# Side-chain requirements of a nanobody against a Haloactinospora alba excisionase family protein

The nanobody covered a surface of the excisionase family DNA binding protein from Haloactinospora alba formed by two helical stretches and their neighbouring loops. This surface combined aliphatic side chains and prolines with histidines and several charged residues.

Target sequence: MSIPHSWPAPLLRPGDVAEVFGVTTSTVNVWVREGRLSPVVVTPGGHRRFLPDDVHTLLAAIHHQDGGGQA

Starting nanobody sequence: QVQLQESGGGLVQPGGSLRLSCAASGSISHRKSQGWYRQPPGKQREWVATIIRRGYVFYADSVKGRFAISRDNAKNTVYLQMNDLKPEDTAVYYCNAIRGGRHSWGQGTQVTVSS

The two are predicted to dock like this:
């Protein structure tokens, strides 16, 4: 009996997160440093991975008040 | 430069459905996120839904479970299926595409939900 995939098969890369928000990966790195977004995994090479649900939460929070554009 | 054209808007009753389409011309818009925003009367434009190249989709809480975004890459077209429409969904709907941090917008299509 195989163990079900519970994580991390549908993880987002920093570039995917940047694409969601229309920003650069540098901006995503700032958000991680500020604690606005936390990676669920950091690979041995230092590459961050993110849960789609965490990205959704941030996306909803950023867009809730400003009518849709970044900055 | 990408040109985007929305279609499919109209007048519907509460509880009804509409499907919006957003066609990209010139096939030069491709590698970035696409999405839908809306501007209700007298309010600022607000985010509705986003789809990215790897197929992940994201929705504003106000439309989650009622709206579905999809993309047909062969046709360079993004769709927004809107179900269980409410008067609060009345707005001009804009599709957008983001490339290099810059948004490109269509001219908008009116959706009016009214009895």
């Amino acid at each position: 009996m195989s163990i079900p995939h519970s994580w991390p098969a549908p993880l987002l890369r920093p570039g995917d997160v940047a694409e969601v928000f229309g920003v650069t990966t540098s901006t995503v790195n700032v958000w991680v440093r500020e604690g606005r977004l936390s990676p669920v995994v950091v690979t041995p090479g230092g590459h961050r991975r993110f849960l789609p649900d965490d990205v959704h939460t941030l996306l909803a929070a950023i867009h809730h008040q400003d009518g849709g554009g970044q900055a | 430069q990408v040109q985007l054209q929305e279609s499919g808007g109209g007048l519907v009753q509460p509880g009804g459905s509409l499907r919006l389409s957003c066609a990209a011309s010139g096939s030069i818009s491709h590698r970035k996120s696409q999405g839908w925003y809306r501007q209700p009367p007298g309010k600022q434009r607000e985010w509705v839904a986003t789809i990215i190249r790897r197929g992940y989709v994201f929705y504003a809480d106000s439309v989650k479970g009622r709206f579905a975004i999809s993309r047909d890459n062969a046709k360079n077209t993004v769709y927004l299926q809107m179900n269980d429409l409410k008067p609060e969904d009345t707005a001009v709907y804009y599709c957008n595409a983001i490339r290099g941090g810059r948004h490109s917008w269509g001219q908008g299509t009116q959706v009016t939900v009214s009895s």

All structures and outcomes came from a structure prediction model, not from measurement, and real binding may differ. Residues were numbered sequentially along each chain rather than by an antibody scheme. Each nanobody variant was compared with its parent, the best design up to that point.

## F58L

Phe58 in CDR2, here changed to leucine, lay against the target's Val20, Val55, His56 and Leu59. The mutation was predicted to impair binding, and no reliable complex emerged. Leucine probably could not span this largely hydrophobic patch as the ring had.

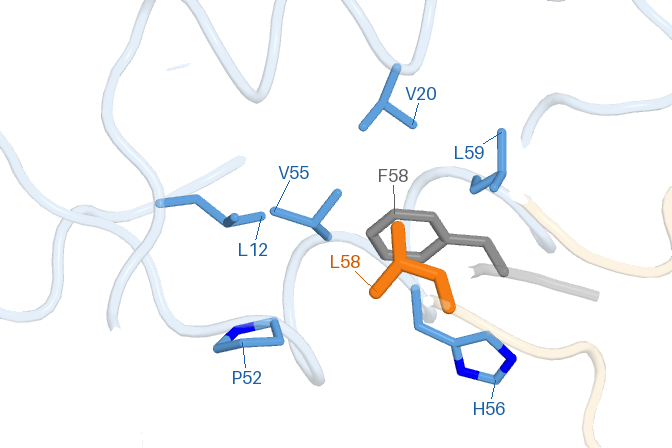
F58L, with the old side chain in gray, the new one in orange and target residues, including Val20, Val55, His56 and Leu59, in blue. Each close-up shows one of several predicted models, with close polar atoms joined by dashes; the description keeps to bonds found in a majority of the models.

## R31L/R54K

Arg31 in CDR1 grazed target Glu19, while Arg54 in CDR2 formed a salt bridge with target Asp16 and rested against the like-charged Arg13. Replacing them with leucine and lysine was expected to reduce affinity, and left the pose uncertain. Lysine may have reproduced arginine's pairing poorly, although neither mutation was tested alone.

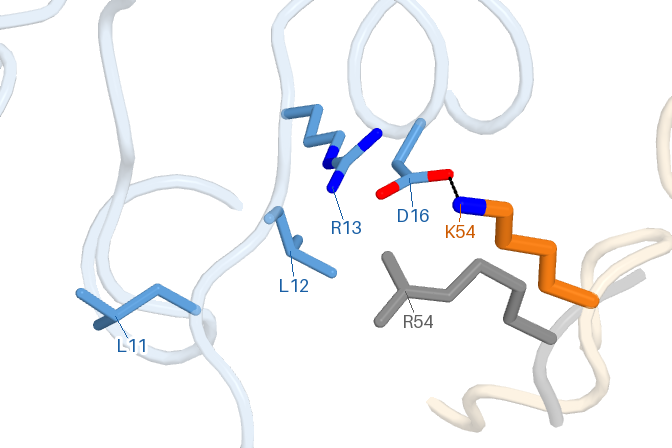
R54K beside target Arg13 and Asp16.

## F58L/G101E

Leucine again replaced Phe58 on the patch around target Val20 and Leu59, while glutamate replaced CDR3 Gly101, which skimmed target Gly22. The pair was predicted to impair binding, with no dependable pose. Losing the ring could have sufficed, so the glutamate's effect remained unknown.

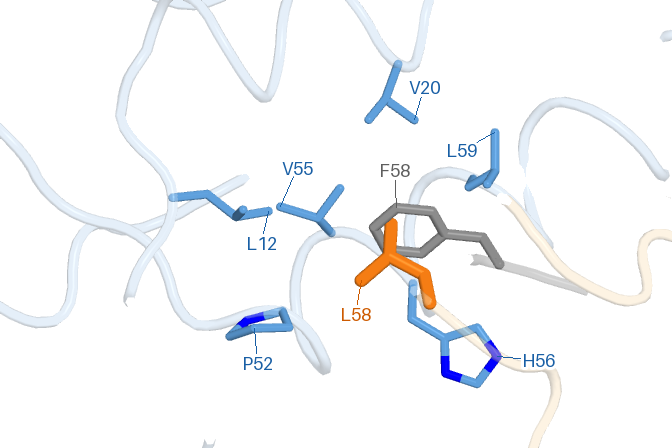
F58L among target Val20, Val55, His56 and Leu59.

## Y56F

This mutation removed the hydroxyl of CDR2 Tyr56, a residue that hydrogen-bonded to the backbone of target Pro10 and Leu11 and contacted Pro10, Leu12 and Pro52. It was predicted to improve binding, and the variant became the parent. Phe56 nestled against all four residues, and nanobody Tyr37 gained a hydrogen bond to target His63. The nonpolar site may have preferred a ring with no hydroxyl to desolvate.

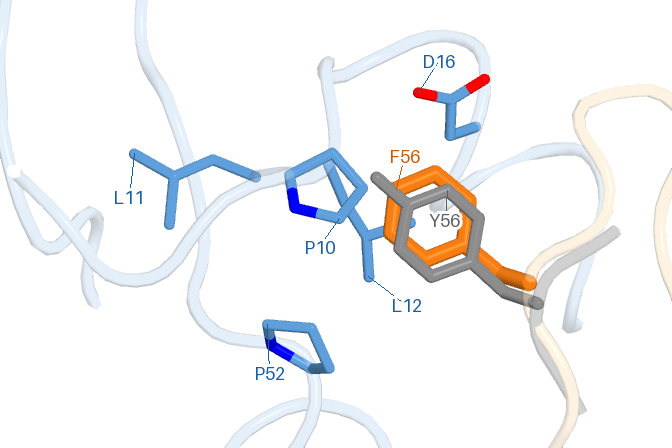
Y56F against target Pro10, Leu11, Leu12 and Pro52.

## R54H

Histidine replaced Arg54, the salt-bridge partner of target Asp16. This was expected to reduce affinity sharply, and the nanobody could not be placed reliably. Shorter and mostly uncharged, histidine was unlikely to sustain the ion pair.

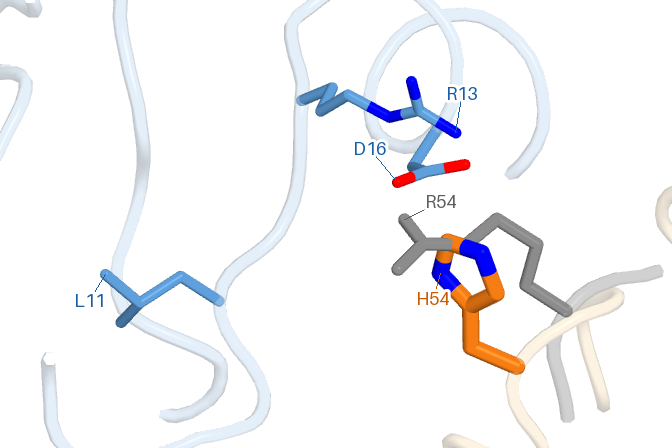
R54H near target Leu11, Arg13 and Asp16.

## G100L

Gly100 in CDR3, in marginal contact with target Gly22, became leucine. Predicted binding was essentially unchanged, and the parent was kept. Leu100 made equally little contact, suggesting that its side chain found nothing to fill.

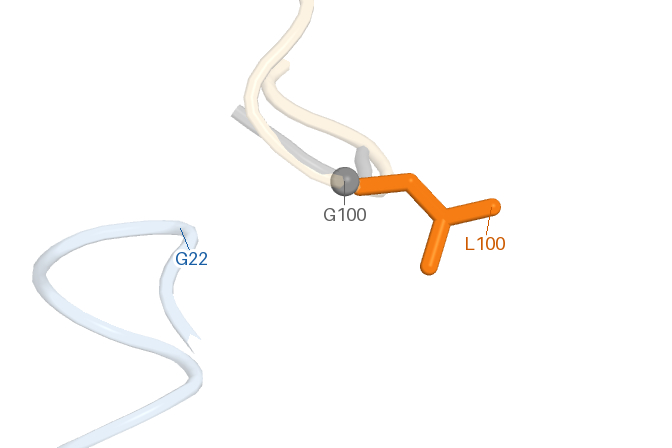
G100L beside target Gly22.

## R54I/G100H

Isoleucine replaced Arg54 opposite target Asp16, and histidine replaced Gly100 at the fringe of target Gly22. Together they were predicted to impair binding and gave no convincing complex. Loss of the salt bridge was a plausible cause, though the histidine may have contributed.

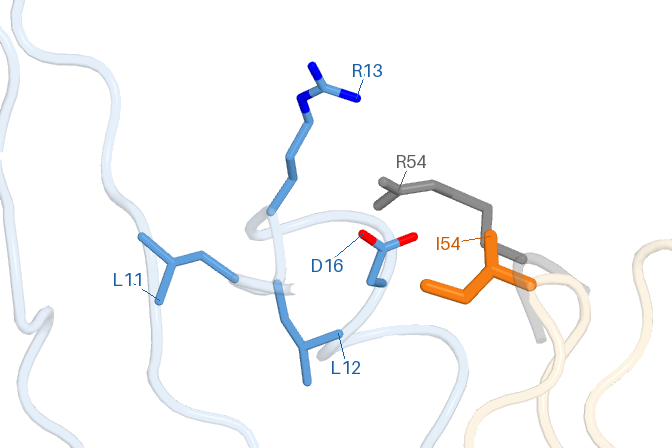
R54I near target Arg13 and Asp16.

## R102L

Arg102 in CDR3, which had no consistent target contact, was changed to leucine. Expected affinity stayed about level, and the mutation was not retained. Leu102 likewise found no stable partner, consistent with a position outside the interface.

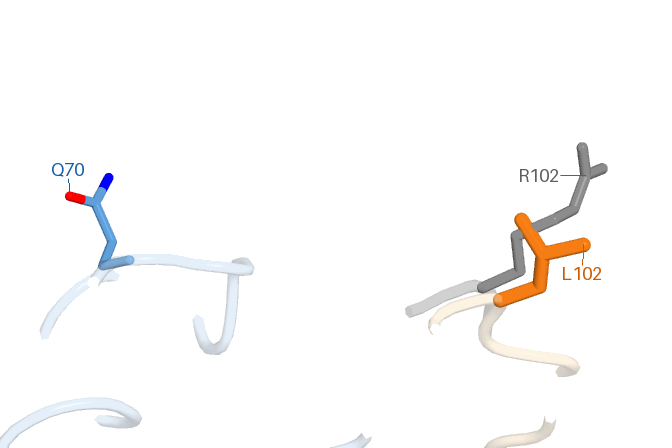
R102L with target Gln70.

## T50Y

Thr50 in CDR2 lightly touched target Val20 and Leu59. Substituting tyrosine was expected to reduce affinity, and no well-defined pose resulted. The large ring may have crowded a patch already occupied by nanobody Phe58.

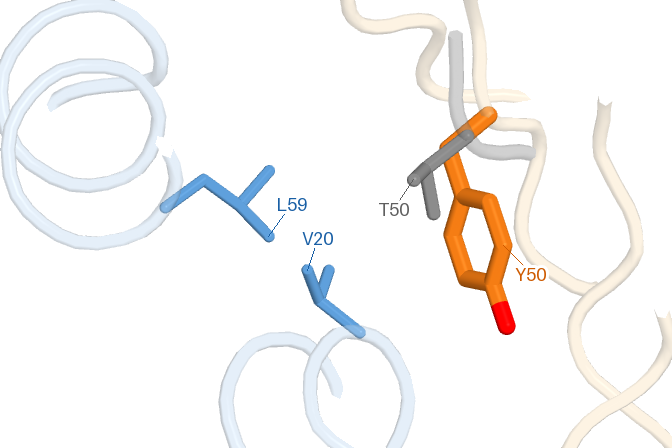
T50Y beside target Val20 and Leu59.

## F56L

Leucine replaced Phe56, which sat against target Pro10, Leu11, Leu12 and Pro52. The change was predicted to impair binding severely, leaving the complex unresolved. Hydrophobicity alone seemed insufficient, perhaps because a flat aromatic face stacks better on prolines.

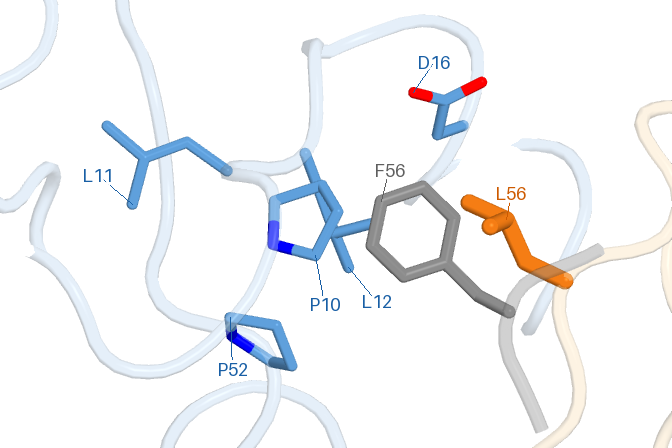
F56L among target Pro10, Leu11, Leu12 and Pro52.

## F56A

Phe56 was next cut back to alanine within the same proline and leucine cluster. This was expected to reduce affinity, again without a trustworthy pose. The result supported a need for the ring, although the contacts did not explain why alanine cost less than leucine.

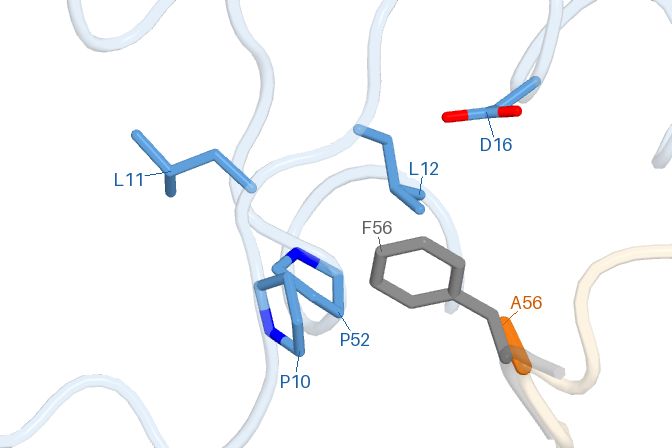
F56A among target Pro10, Leu11, Leu12 and Pro52.

## R54N/F56Y

Asparagine replaced Arg54 at target Asp16, while Phe56, against target Pro10 through Leu12 and Pro52, reverted to tyrosine. The combination was predicted to impair binding greatly, and its contacts could not be assigned. It presumably both broke the salt bridge and gave up the earlier gain at position 56.

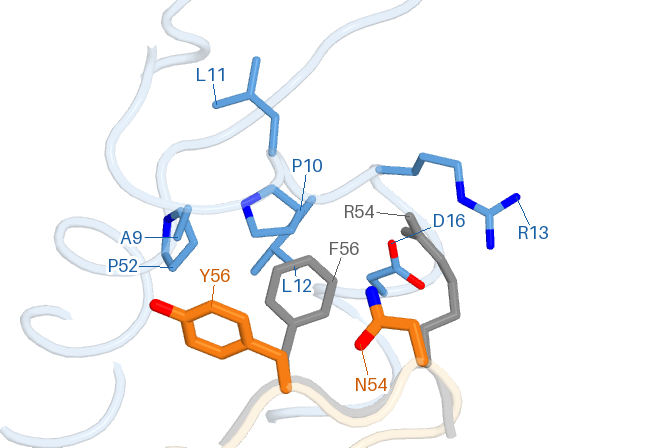
R54N/F56Y with target Pro10, Leu12, Arg13, Asp16 and Pro52.

## I98G

In the parent, CDR3 Ile98 only brushed target Val20 and Gly22. Mutation to glycine made little difference to predicted binding and was not carried forward. Gly98 still grazed target Gly22, so the isoleucine side chain had apparently contributed little.

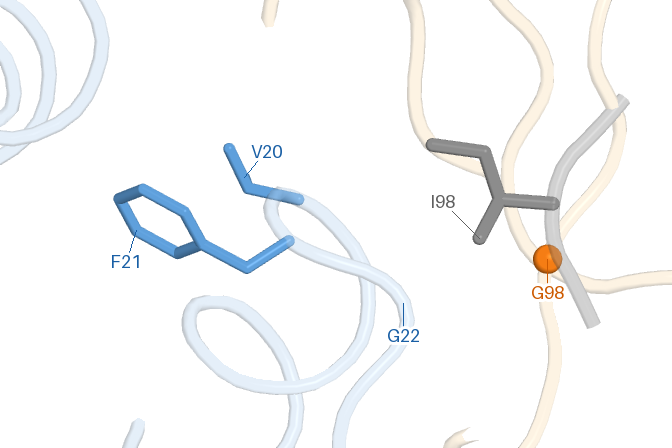
I98G near target Val20, Phe21 and Gly22.

## R54T

Threonine took the place of Arg54, which contacted target Arg13 and Asp16. It was expected to reduce affinity markedly, and no credible pose was found. As with histidine, a short neutral side chain probably could not replace arginine's reach and charge.

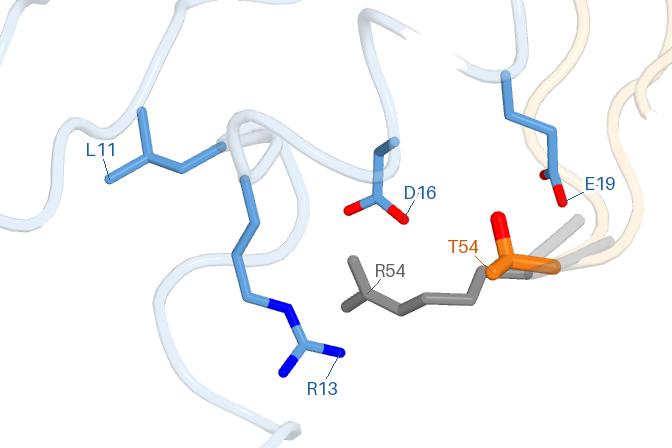
R54T near target Arg13, Asp16 and Glu19.

## K32S

Lys32 in CDR1, lying against target Glu19, became serine. Predicted affinity was comparable, so the parent stood. Ser32 nearly lost that contact, and nanobody Tyr37 lost its hydrogen bond to target His63. However, nanobody Ser33 gained packing and a hydrogen bond at target Val20, and Gly100 formed a backbone hydrogen bond with target Gly22. These changes may have cancelled out.

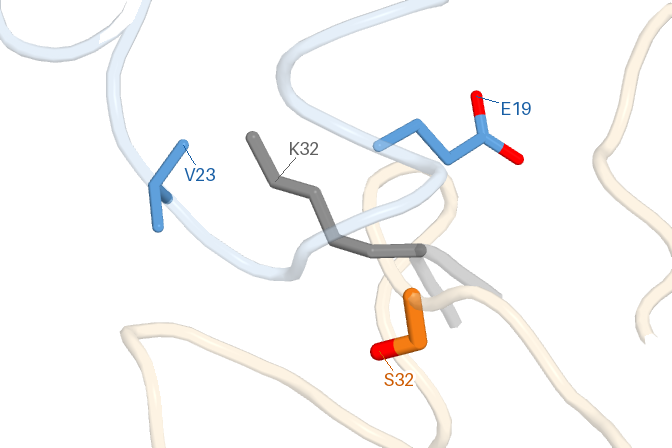
K32S with target Glu19 and Val23.

## I98L

Ile98, loosely touching target Val20 and Gly22, was exchanged for its isomer leucine. The mutation was expected to enhance affinity and joined Y56F in the parent. Leu98 settled against target Phe21 and Gly22, and nanobody Gly100 gained a backbone hydrogen bond with Gly22, although Phe58 lost contact with target Leu12. Branching farther from the main chain probably fitted this edge of the site better.

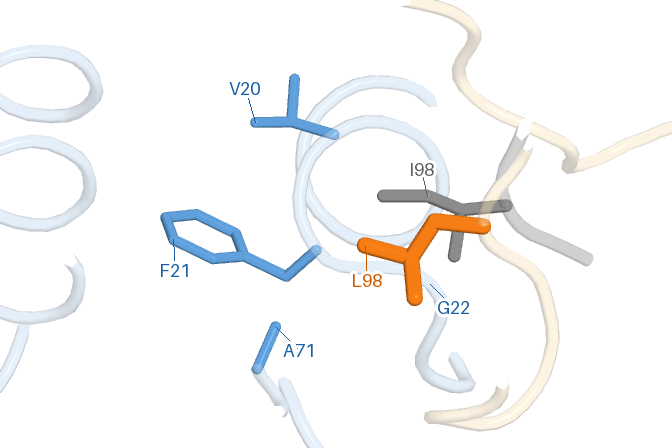
I98L beside target Val20, Phe21 and Gly22.

## Q34M/G100L

Methionine replaced CDR1 Gln34, which lacked a persistent target contact, and leucine replaced Gly100, whose backbone bonded to target Gly22. This variant was predicted to improve binding and became the parent. Met34 made no steady contact, and Leu100 kept the backbone bond. Framework Gln44 now reached target Gly69, while Ser33 lost its hydrogen bond to the backbone of target Glu19. The contacts offered no clear explanation. G100L had been neutral in an earlier parent, but neither mutation was isolated in this one.

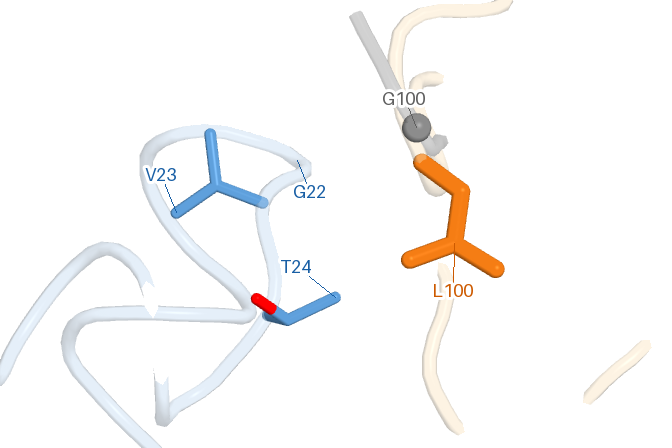
G100L near target Gly22, Val23 and Thr24.

## G101L

Gly101, by now sharing a backbone hydrogen bond with target Gly22, was changed to leucine. Modelled binding remained much the same, and the parent was retained. Leu101 preserved the bond, while nanobody Gln44 lost contact with target Gly69. This position appeared to act through its main chain.

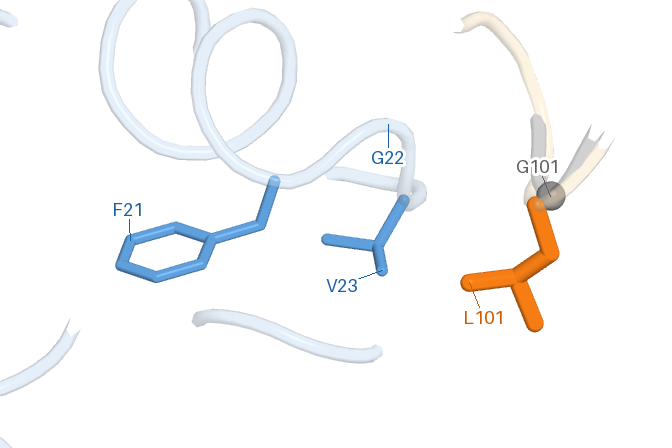
G101L beside target Phe21, Gly22 and Val23.

## S33F

Ser33 in CDR1 contacted target Val20 and hydrogen-bonded to its backbone. Introducing phenylalanine was predicted to impair binding severely, and no reliable complex remained. The ring could not supply serine's hydrogen bond and was probably too bulky so near the target's main chain.

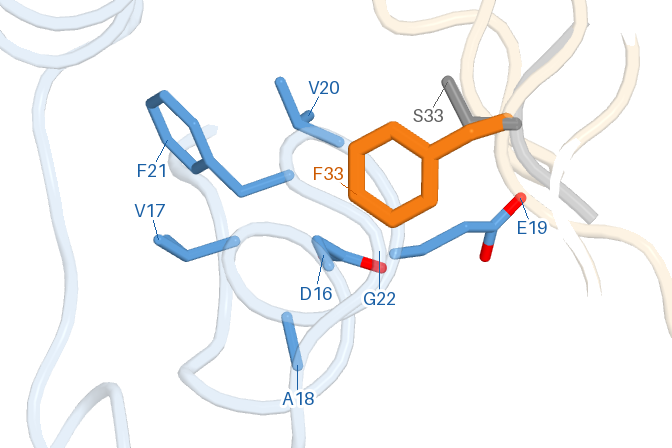
S33F laid onto the parent's pose, near target Glu19, Val20 and Phe21.

## The design carrying Q34M/Y56F/I98L/G100L

Together, these mutations gave the best design, which had a confidently modelled interface and was predicted to bind far better than the starting nanobody.

Final nanobody sequence: QVQLQESGGGLVQPGGSLRLSCAASGSISHRKSMGWYRQPPGKQREWVATIIRRGFVFYADSVKGRFAISRDNAKNTVYLQMNDLKPEDTAVYYCNALRLGRHSWGQGTQVTVSS

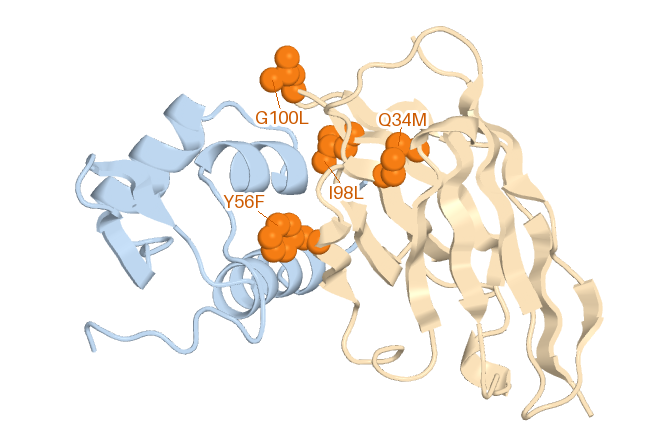
The final complex, with the target in pale blue, the nanobody in pale orange and side chains that differ from the start as orange spheres.

The predictions favored an interface centred on CDR2, with phenylalanine at 56 against the target's prolines and leucines, phenylalanine at 58 across the helical patch, and arginine at 54 paired with target Asp16. Nanobody Tyr37, Trp47, Ile52, Arg53 and Tyr59 added contacts but were never varied. Around target Val20 to Gly22, the preferred arrangement was a small hydrogen-bonding residue at 33, leucine at 98 and backbone hydrogen bonds from 100 and 101, where glycine and leucine were both tolerated.

The changes to avoid, by these predictions, were aliphatic replacements for either ring, substitution of Arg54, and bulky aromatic residues at 33 or 50.